The target was a glutaredoxin domain-containing protein from an Acidobacteriota bacterium, possibly a single domain of a longer chain. The site considered here comprised a helical stretch and the loops beside it, and the binder was an antibody Fv.

Target sequence: MVKLIFYTRQNCHLCAVAKAVVRELQQYHDFQVEIRNVDDHPDWIRAYGDEVPVGIIGDRKVFKYRVKEDQLRLAILAS

Starting heavy and light variable domains: VH: QVQLVQSGAEVKKPGSSVKVSCKASGGSFRKSIISWVRQAPGQGLEWMGGILVVEDETNYAQKFQGRVTITADESTSTAYMELSSLRSEDTAVYYCARLDIYDSQEHFWGQGTLVTVSS VL: DIQMTQSPSSLSASVGDRVTITCRASQSILGYLNWYQQKPGKAPKLLIYAASSLQSGVPSRFSGSGSGTDFTLTISSLQPEDFATYYCQQLYYDISTFGQGTKVEIK

Modelled complex:
Amino acid sequence: MVKLIFYTRQNCHLCAVAKAVVRELQQYHDFQVEIRNVDDHPDWIRAYGDEVPVGIIGDRKVFKYRVKEDQLRLAILAS
Amino acid sequence: QVQLVQSGAEVKKPGSSVKVSCKASGGSFRKSIISWVRQAPGQGLEWMGGILVVEDETNYAQKFQGRVTITADESTSTAYMELSSLRSEDTAVYYCARLDIYDSQEHFWGQGTLVTVSS
Amino acid sequence: DIQMTQSPSSLSASVGDRVTITCRASQSILGYLNWYQQKPGKAPKLLIYAASSLQSGVPSRFSGSGSGTDFTLTISSLQPEDFATYYCQQLYYDISTFGQGTKVEIK
């Protein structure tokens, strides 16, 4: 099963919008989402703190800042 | 602390263009969405377009697609809105507004710029 | 572009009245809606963000509720300084939209 790692932050407008798009896509496509708040871990702040929201499938960053539903759908289906 | 200061009022003829500036001070200009909103006399607020500065990504309301251009200059922390092919119905106060992409409470408006289009 | 429809377009009320303004989105915007107050000659002022969160410095008589497509701004006891025009704005989509506004006038 495809797994999307979703890096986010509290009180983050773009993160909230991106999460809503991801959850909408889960209604129609079978994939797992692992949510990581970057503020919970120094390594995550260092890696992704300046570009949240970030989505990763396997080793690939499939979105940052904004998520386009069509682009994410294609990334999930190609995996 | 965050301030948005817009350029001064303008009087334009039909068929010309106008370019309004919006200088931000305070906060992170790069981590913002700068929107342009207009208000004709006695009318409501109308969202024209916006730019996600960090990605240089613009989005325009369908009504203005093809006539509006929004840009940002990070080196001066200034956003611009240019509206072309002006008509009398473009007479309005034009506002810029800044939304911080990481703090929804950080939402600020410029003072507004009156653009008058008359023959 | 999605449509935001406010009701009513105007209303008359007395000091102390409870005022309710509604905003309906043509598609779900989840909870990504702001409410603004605007007085003549002034820029809009943010009252409520994320549908129900009160902006710092805004009196607690203002509240917001709703999610999905239907949203409400409530003023629990109208004060003289609350006579103004109120707007909703959706910020869920890349192309944002405002409601047409609701003018609150003294009765």

The helical part of the site included target His13, Leu14, Val17, Ala20 and Glu24, and the loops included target Asn11, Asp50, Val52, Tyr65 and Arg66. Residues were numbered sequentially along each chain, not by an antibody numbering scheme. Binding was never measured, and every structure and outcome below came from computational prediction. The starting Fv, which could not be placed on the target with confidence, served as the initial running best.

The first candidate carried heavy Leu52Lys, in CDR-H2, and its predicted affinity was lower than that of the start. A nonpolar side chain had become a positively charged one, but neither version had a reliable pose, so no contact could account for the difference.

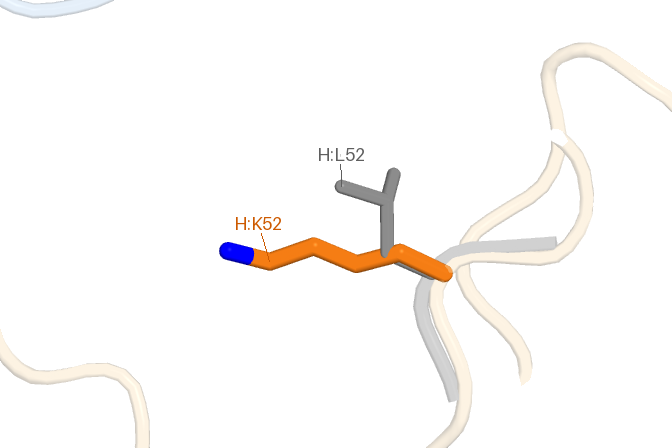
Heavy Leu52Lys, with the old binder laid onto the new pose and no target residue near enough to draw; close-ups show the old side chain in gray, the new in orange and target residues in blue. Dashes in these pictures mark polar contacts in a single prediction; only those that persist from model to model count as bonds in the text.

Heavy Glu55Arg, in the same loop, was disfavored by the calculation. The charge reversal left the placement of the Fv uncertain and the result without a structural explanation.

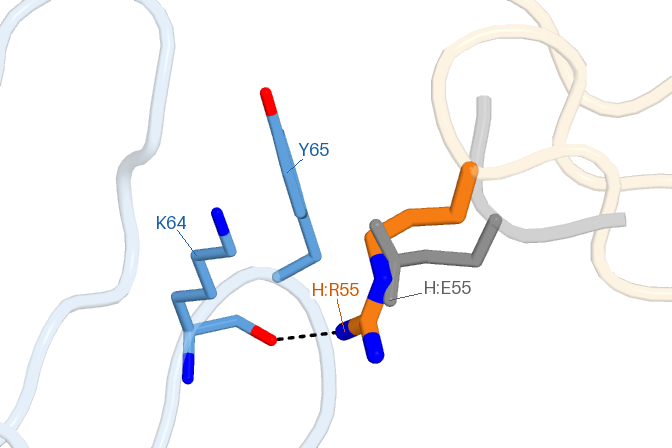
Heavy Glu55Arg, shown with target Lys64 and Tyr65.

With heavy Ile33Asn, in CDR-H1, the Fv was predicted to bind more weakly. A polar amide replaced a branched hydrocarbon, and again there was no dependable pose to interpret.

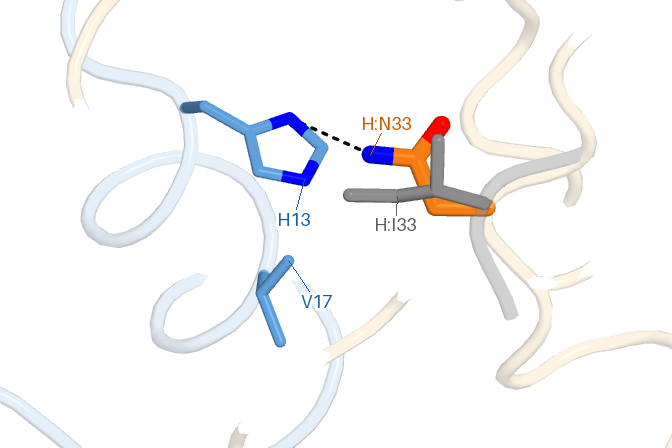
Heavy Ile33Asn with target His13 and Val17, the old binder being laid onto the new pose.

Heavy Leu52Trp gave a lower predicted affinity. The large aromatic ring, like lysine before it, did not settle the Fv on the target, and the starting sequence remained the running best.

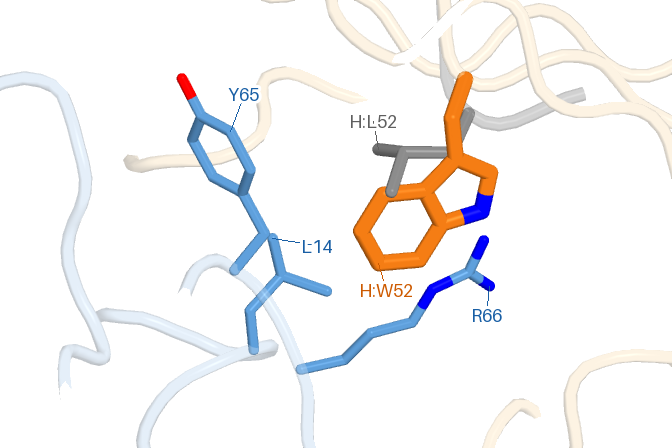
Heavy Leu52Trp, shown with target Leu14, Tyr65 and Arg66.

Light Tyr32Val, in CDR-L1, improved the modelled interface and became the running best. The Fv now adopted a confident pose, in which light Val32 lay against target Val17. Valine is compact and nonpolar, a good match for this hydrophobic helix face. The bulkier tyrosine may have hindered a close approach, although its own contacts could not be established.

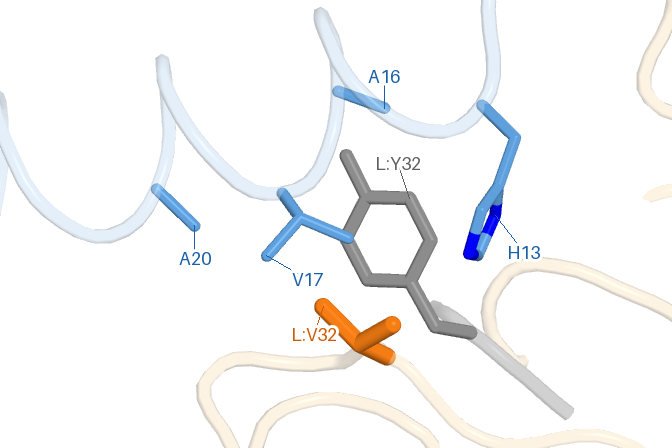
Light Tyr32Val, shown with target His13, Ala16, Val17 and Ala20.

The candidate with heavy Leu99Thr, in CDR-H3, was predicted to bind more weakly than the new running best and was set aside. Both side chains rested against target His13. Threonine is shorter and more polar, and presumably covered the imidazole ring less well.

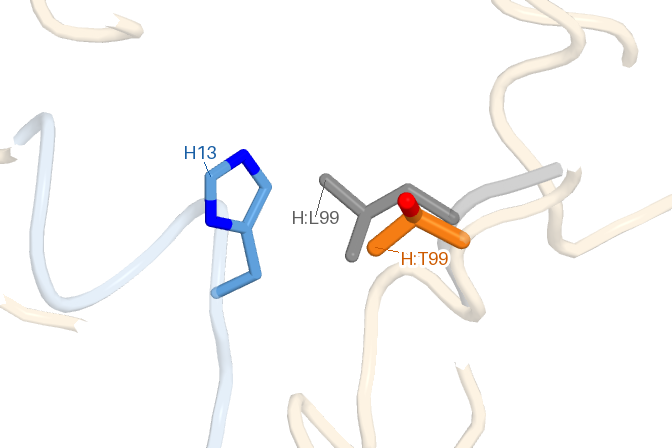
Heavy Leu99Thr, shown with target His13.

Predicted affinity was much lower with heavy Leu52Asp. In the running best, heavy Leu52 touched target Leu14 and Arg66, whereas with aspartate the Fv no longer had a reliable pose. A nearby arginine was thus not enough to make an acid acceptable, perhaps because the short carboxylate also had to sit beside the nonpolar target Leu14.

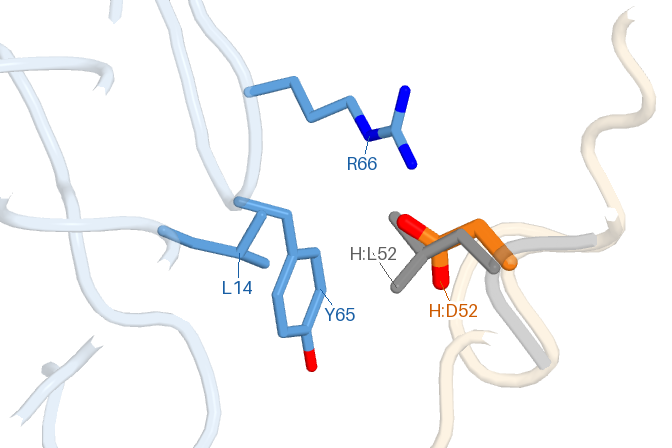
Heavy Leu52Asp with target Leu14, Tyr65 and Arg66, the variant being laid onto the earlier design's pose.

Heavy Tyr102His, in CDR-H3, was strongly favored by the calculation and was carried forward. The tyrosine had packed against target Cys12 and Val52 and hydrogen-bonded to the target Val52 backbone. Histidine kept both interactions with target Val52 but met target Asp50 in place of Cys12. Its smaller, polar ring may have suited this acidic loop better. The gain came despite the loss of a main-chain hydrogen bond between heavy Asp103 and target Asn11.

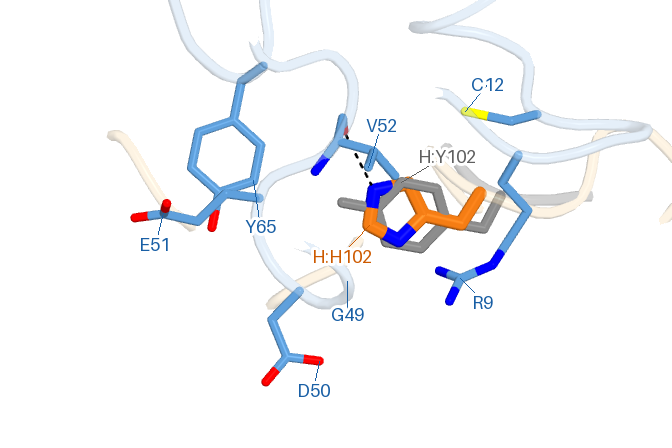
Heavy Tyr102His among target Arg9, Cys12, Gly49, Asp50, Glu51, Val52 and Tyr65.

The modelled interface deteriorated with heavy His102Trp, and histidine was retained. Tryptophan preserved the contacts with target Asp50 and Val52, including the hydrogen bond, and also reached target Cys12 and Gly49. Wider contact therefore brought no benefit. Both larger rings had touched target Cys12 and fared worse than histidine, which suggested that space here was limited.

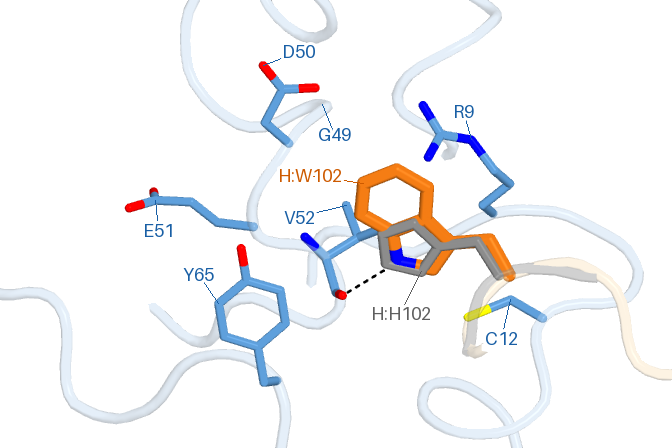
Heavy His102Trp among target Arg9, Cys12, Gly49, Asp50, Glu51, Val52 and Tyr65.

Heavy Glu57Asp, in CDR-H2, left predicted affinity essentially unchanged and was not adopted. The glutamate had both lain against target Arg66 and formed a salt bridge with it, while the shorter aspartate kept only the salt bridge. The length of the acid appeared to matter little as long as the charges could pair.

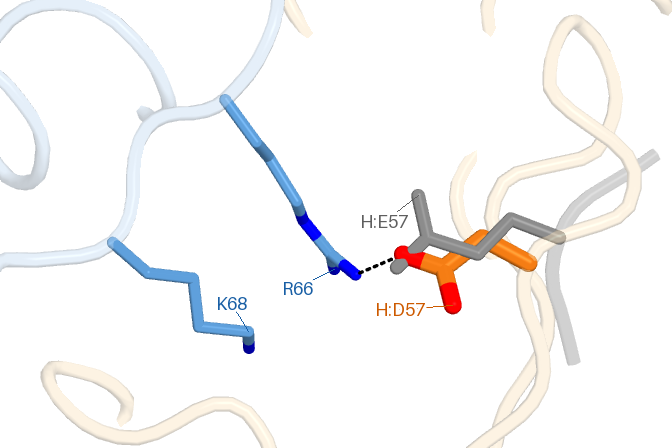
Heavy Glu57Asp, shown with target Arg66 and Lys68.

With light Asp94Trp, in CDR-L3, the Fv was predicted to bind more tightly, and this candidate became the running best. The aspartate had packed against target Arg66 and formed salt bridges with it and with target Lys68. The tryptophan only grazed target Arg66, so its own contacts did not explain the gain. Elsewhere, heavy Ser104 acquired a hydrogen bond to the target Asn11 backbone, light Leu30 reached target Glu24, and light Val32 met target His13. Packing was lost between heavy Leu52 and target Arg66, and between light Tyr92 and target Ala20. The benefit may have come from this reseating of the Fv.

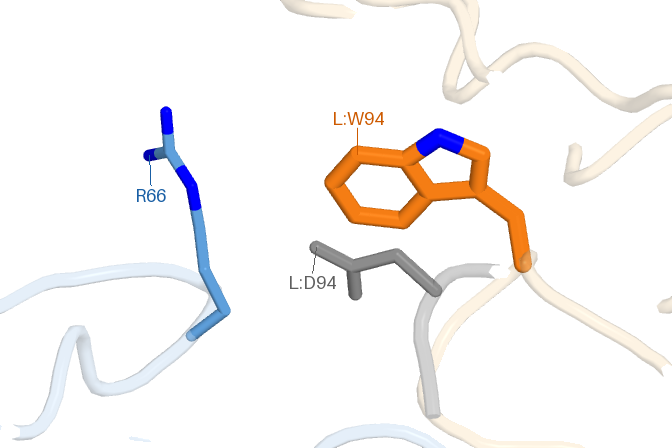
Light Asp94Trp with target Arg66, the old binder being laid onto the new pose.

Heavy Leu99Phe made no appreciable difference to the modelled interface and was not kept. Phenylalanine lay against target His13 as leucine had, while a hydrogen bond from the framework residue light Tyr49 to target Asn11 disappeared. The position seemed to accept either an aliphatic or an aromatic hydrophobe.

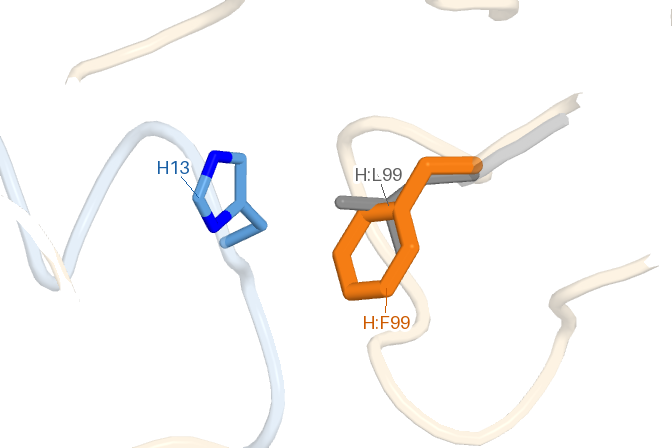
Heavy Leu99Phe, shown with target His13.

The calculation was similarly indifferent to heavy Ser104Arg, in CDR-H3, and serine stayed. The serine hydroxyl had hydrogen-bonded to the backbone of target Asn11 and His13. Arginine packed against those residues instead, and the main-chain hydrogen bond to target Asn11 persisted. Heavy Leu52 gained packing against target Tyr65, and light Tyr49 lost its bond to target Asn11. These exchanges apparently balanced out.

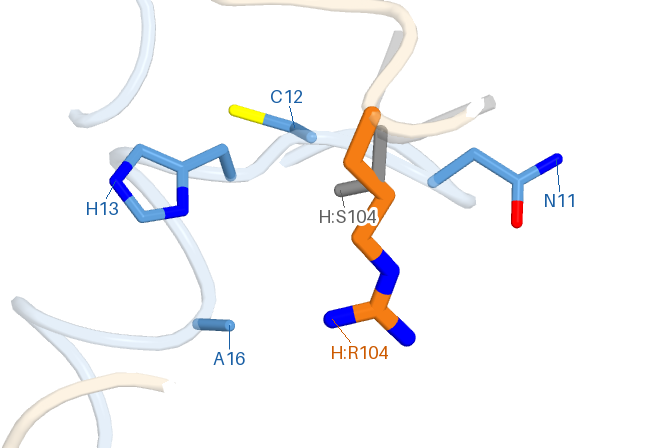
Heavy Ser104Arg, shown with target Asn11, Cys12, His13 and Ala16.

The candidate bearing heavy Leu52Ile was predicted to bind far more weakly. The leucine had only brushed target Leu14 and Tyr65, and isoleucine was as lightly engaged with target Leu14 and Arg66, so local contacts explained little. Heavy Glu57 gained packing against target Arg66, and light Trp94 against target Leu14. However, light Leu30 left target Glu24, light Val32 left target His13, and the light Tyr93 backbone lost its hydrogen bond to target His13. Branching closer to the main chain may have shifted the Fv enough to loosen the light chain from the helix. As lysine, tryptophan and aspartate had also been disfavored, the position seemed to need both the shape and the nonpolar character of leucine.

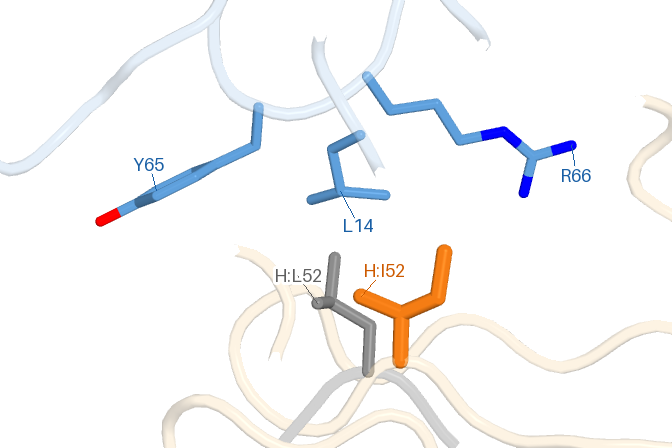
Heavy Leu52Ile, shown with target Leu14, Tyr65 and Arg66.

Heavy Leu99Ser caused the modelled interface to deteriorate sharply. Unlike leucine, serine made no persistent contact with the target. Heavy Ile101 also lost its main-chain hydrogen bond to target His13, light Val32 parted from the same histidine, and light Tyr92 left target Val17. New packing of heavy Ile33 against target Leu14, heavy Leu52 against target Arg66 and light Tyr92 against target Ala20 did not compensate. Together with the threonine and phenylalanine results, this implied that a sizeable nonpolar side chain helped hold target His13 in place.

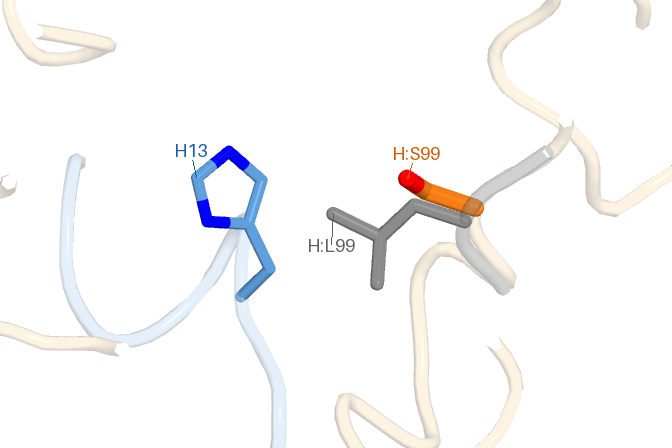
Heavy Leu99Ser, shown with target His13.

With light Leu33Phe, in CDR-L1, predicted affinity was about the same, and the running best stood. Neither side chain made lasting contact with the target, consistent with a position that usually points into the core of the light domain.

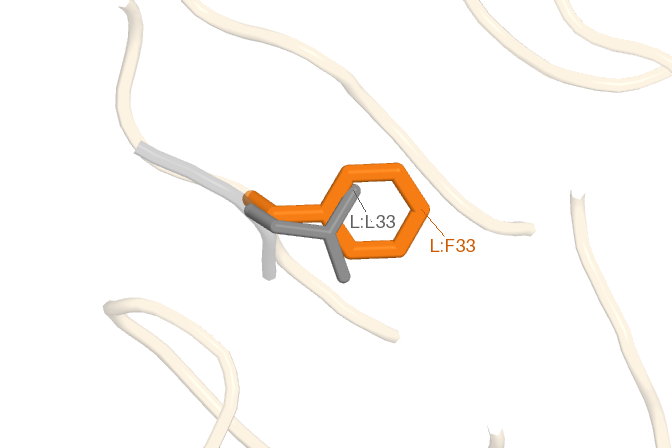
Light Leu33Phe, with no target residue near enough to draw.

Heavy Ile101Thr, in CDR-H3, was strongly disfavored by the calculation. Both residues formed main-chain hydrogen bonds with target His13 and Leu14, but threonine gave up the isoleucine's packing against target Leu14 and Tyr65 and instead hydrogen-bonded to target His13. That histidine lost its packing with heavy Leu99 and light Val32, as well as the bond from heavy Ser104 to its backbone. Heavy Lys31 gained packing against target Asp50 and Tyr65, and heavy Leu52 against target Tyr65. The new interactions probably could not replace the nonpolar bulk between target Leu14 and Tyr65.

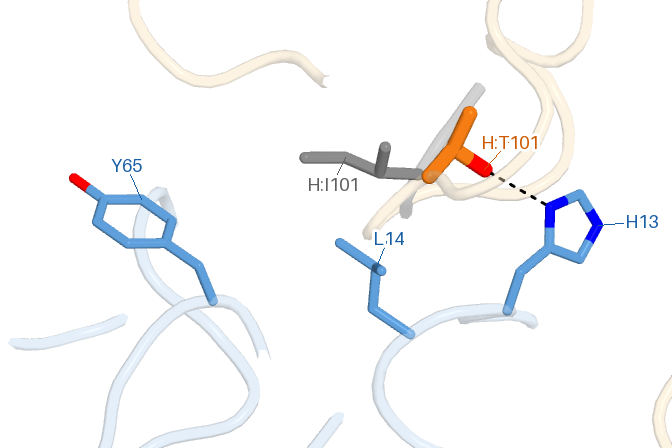
Heavy Ile101Thr, shown with target His13, Leu14 and Tyr65.

The best design overall combined light Tyr32Val, heavy Tyr102His and light Asp94Trp. It had a confident modelled interface and was predicted to bind far more tightly than the start.

Final heavy and light variable domains: VH: QVQLVQSGAEVKKPGSSVKVSCKASGGSFRKSIISWVRQAPGQGLEWMGGILVVEDETNYAQKFQGRVTITADESTSTAYMELSSLRSEDTAVYYCARLDIHDSQEHFWGQGTLVTVSS VL: DIQMTQSPSSLSASVGDRVTITCRASQSILGVLNWYQQKPGKAPKLLIYAASSLQSGVPSRFSGSGSGTDFTLTISSLQPEDFATYYCQQLYYWISTFGQGTKVEIK

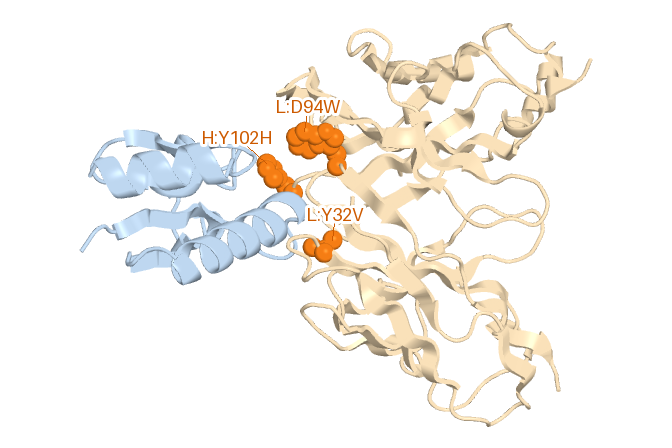
The whole final complex, with the target in pale blue, the binder in pale orange and the side chains that differ from the start as orange spheres.

Taken together, the predictions favored a binder that enclosed target His13 and Leu14, with CDR-H3 at the center. Heavy Ile101 supplied main-chain hydrogen bonds and nonpolar bulk against target Leu14 and Tyr65. Heavy position 99 called for leucine or phenylalanine against target His13, which light Val32 and Leu91 also touched. At heavy position 102, a compact ring able to hydrogen-bond to the target Val52 backbone was preferred, whereas heavy position 104 bonded to target Asn11 through its main chain and accepted serine or arginine.

Along the helix, the modelled interface relied on nonpolar and aromatic residues: light Leu30 against target Ala20 and Glu24, light Tyr92 against target Val17 and Val21, and light Tyr93 across target Leu14, Val17, Ala18 and Arg66. Of the light-chain substitutions, the calculation favored a small hydrophobe at position 32 and tryptophan over aspartate at position 94, despite the salt bridges given up. Either acid at heavy position 57 could pair with target Arg66, while heavy Val54 and Glu55 lay against target Tyr65.

The predictions argued against small polar side chains at heavy positions 99 and 101, rings larger than histidine at heavy position 102, and every replacement tried for heavy Leu52, even its isomer. Heavy Ile33Asn and Glu55Arg were also disfavored, though only in designs whose placement was uncertain.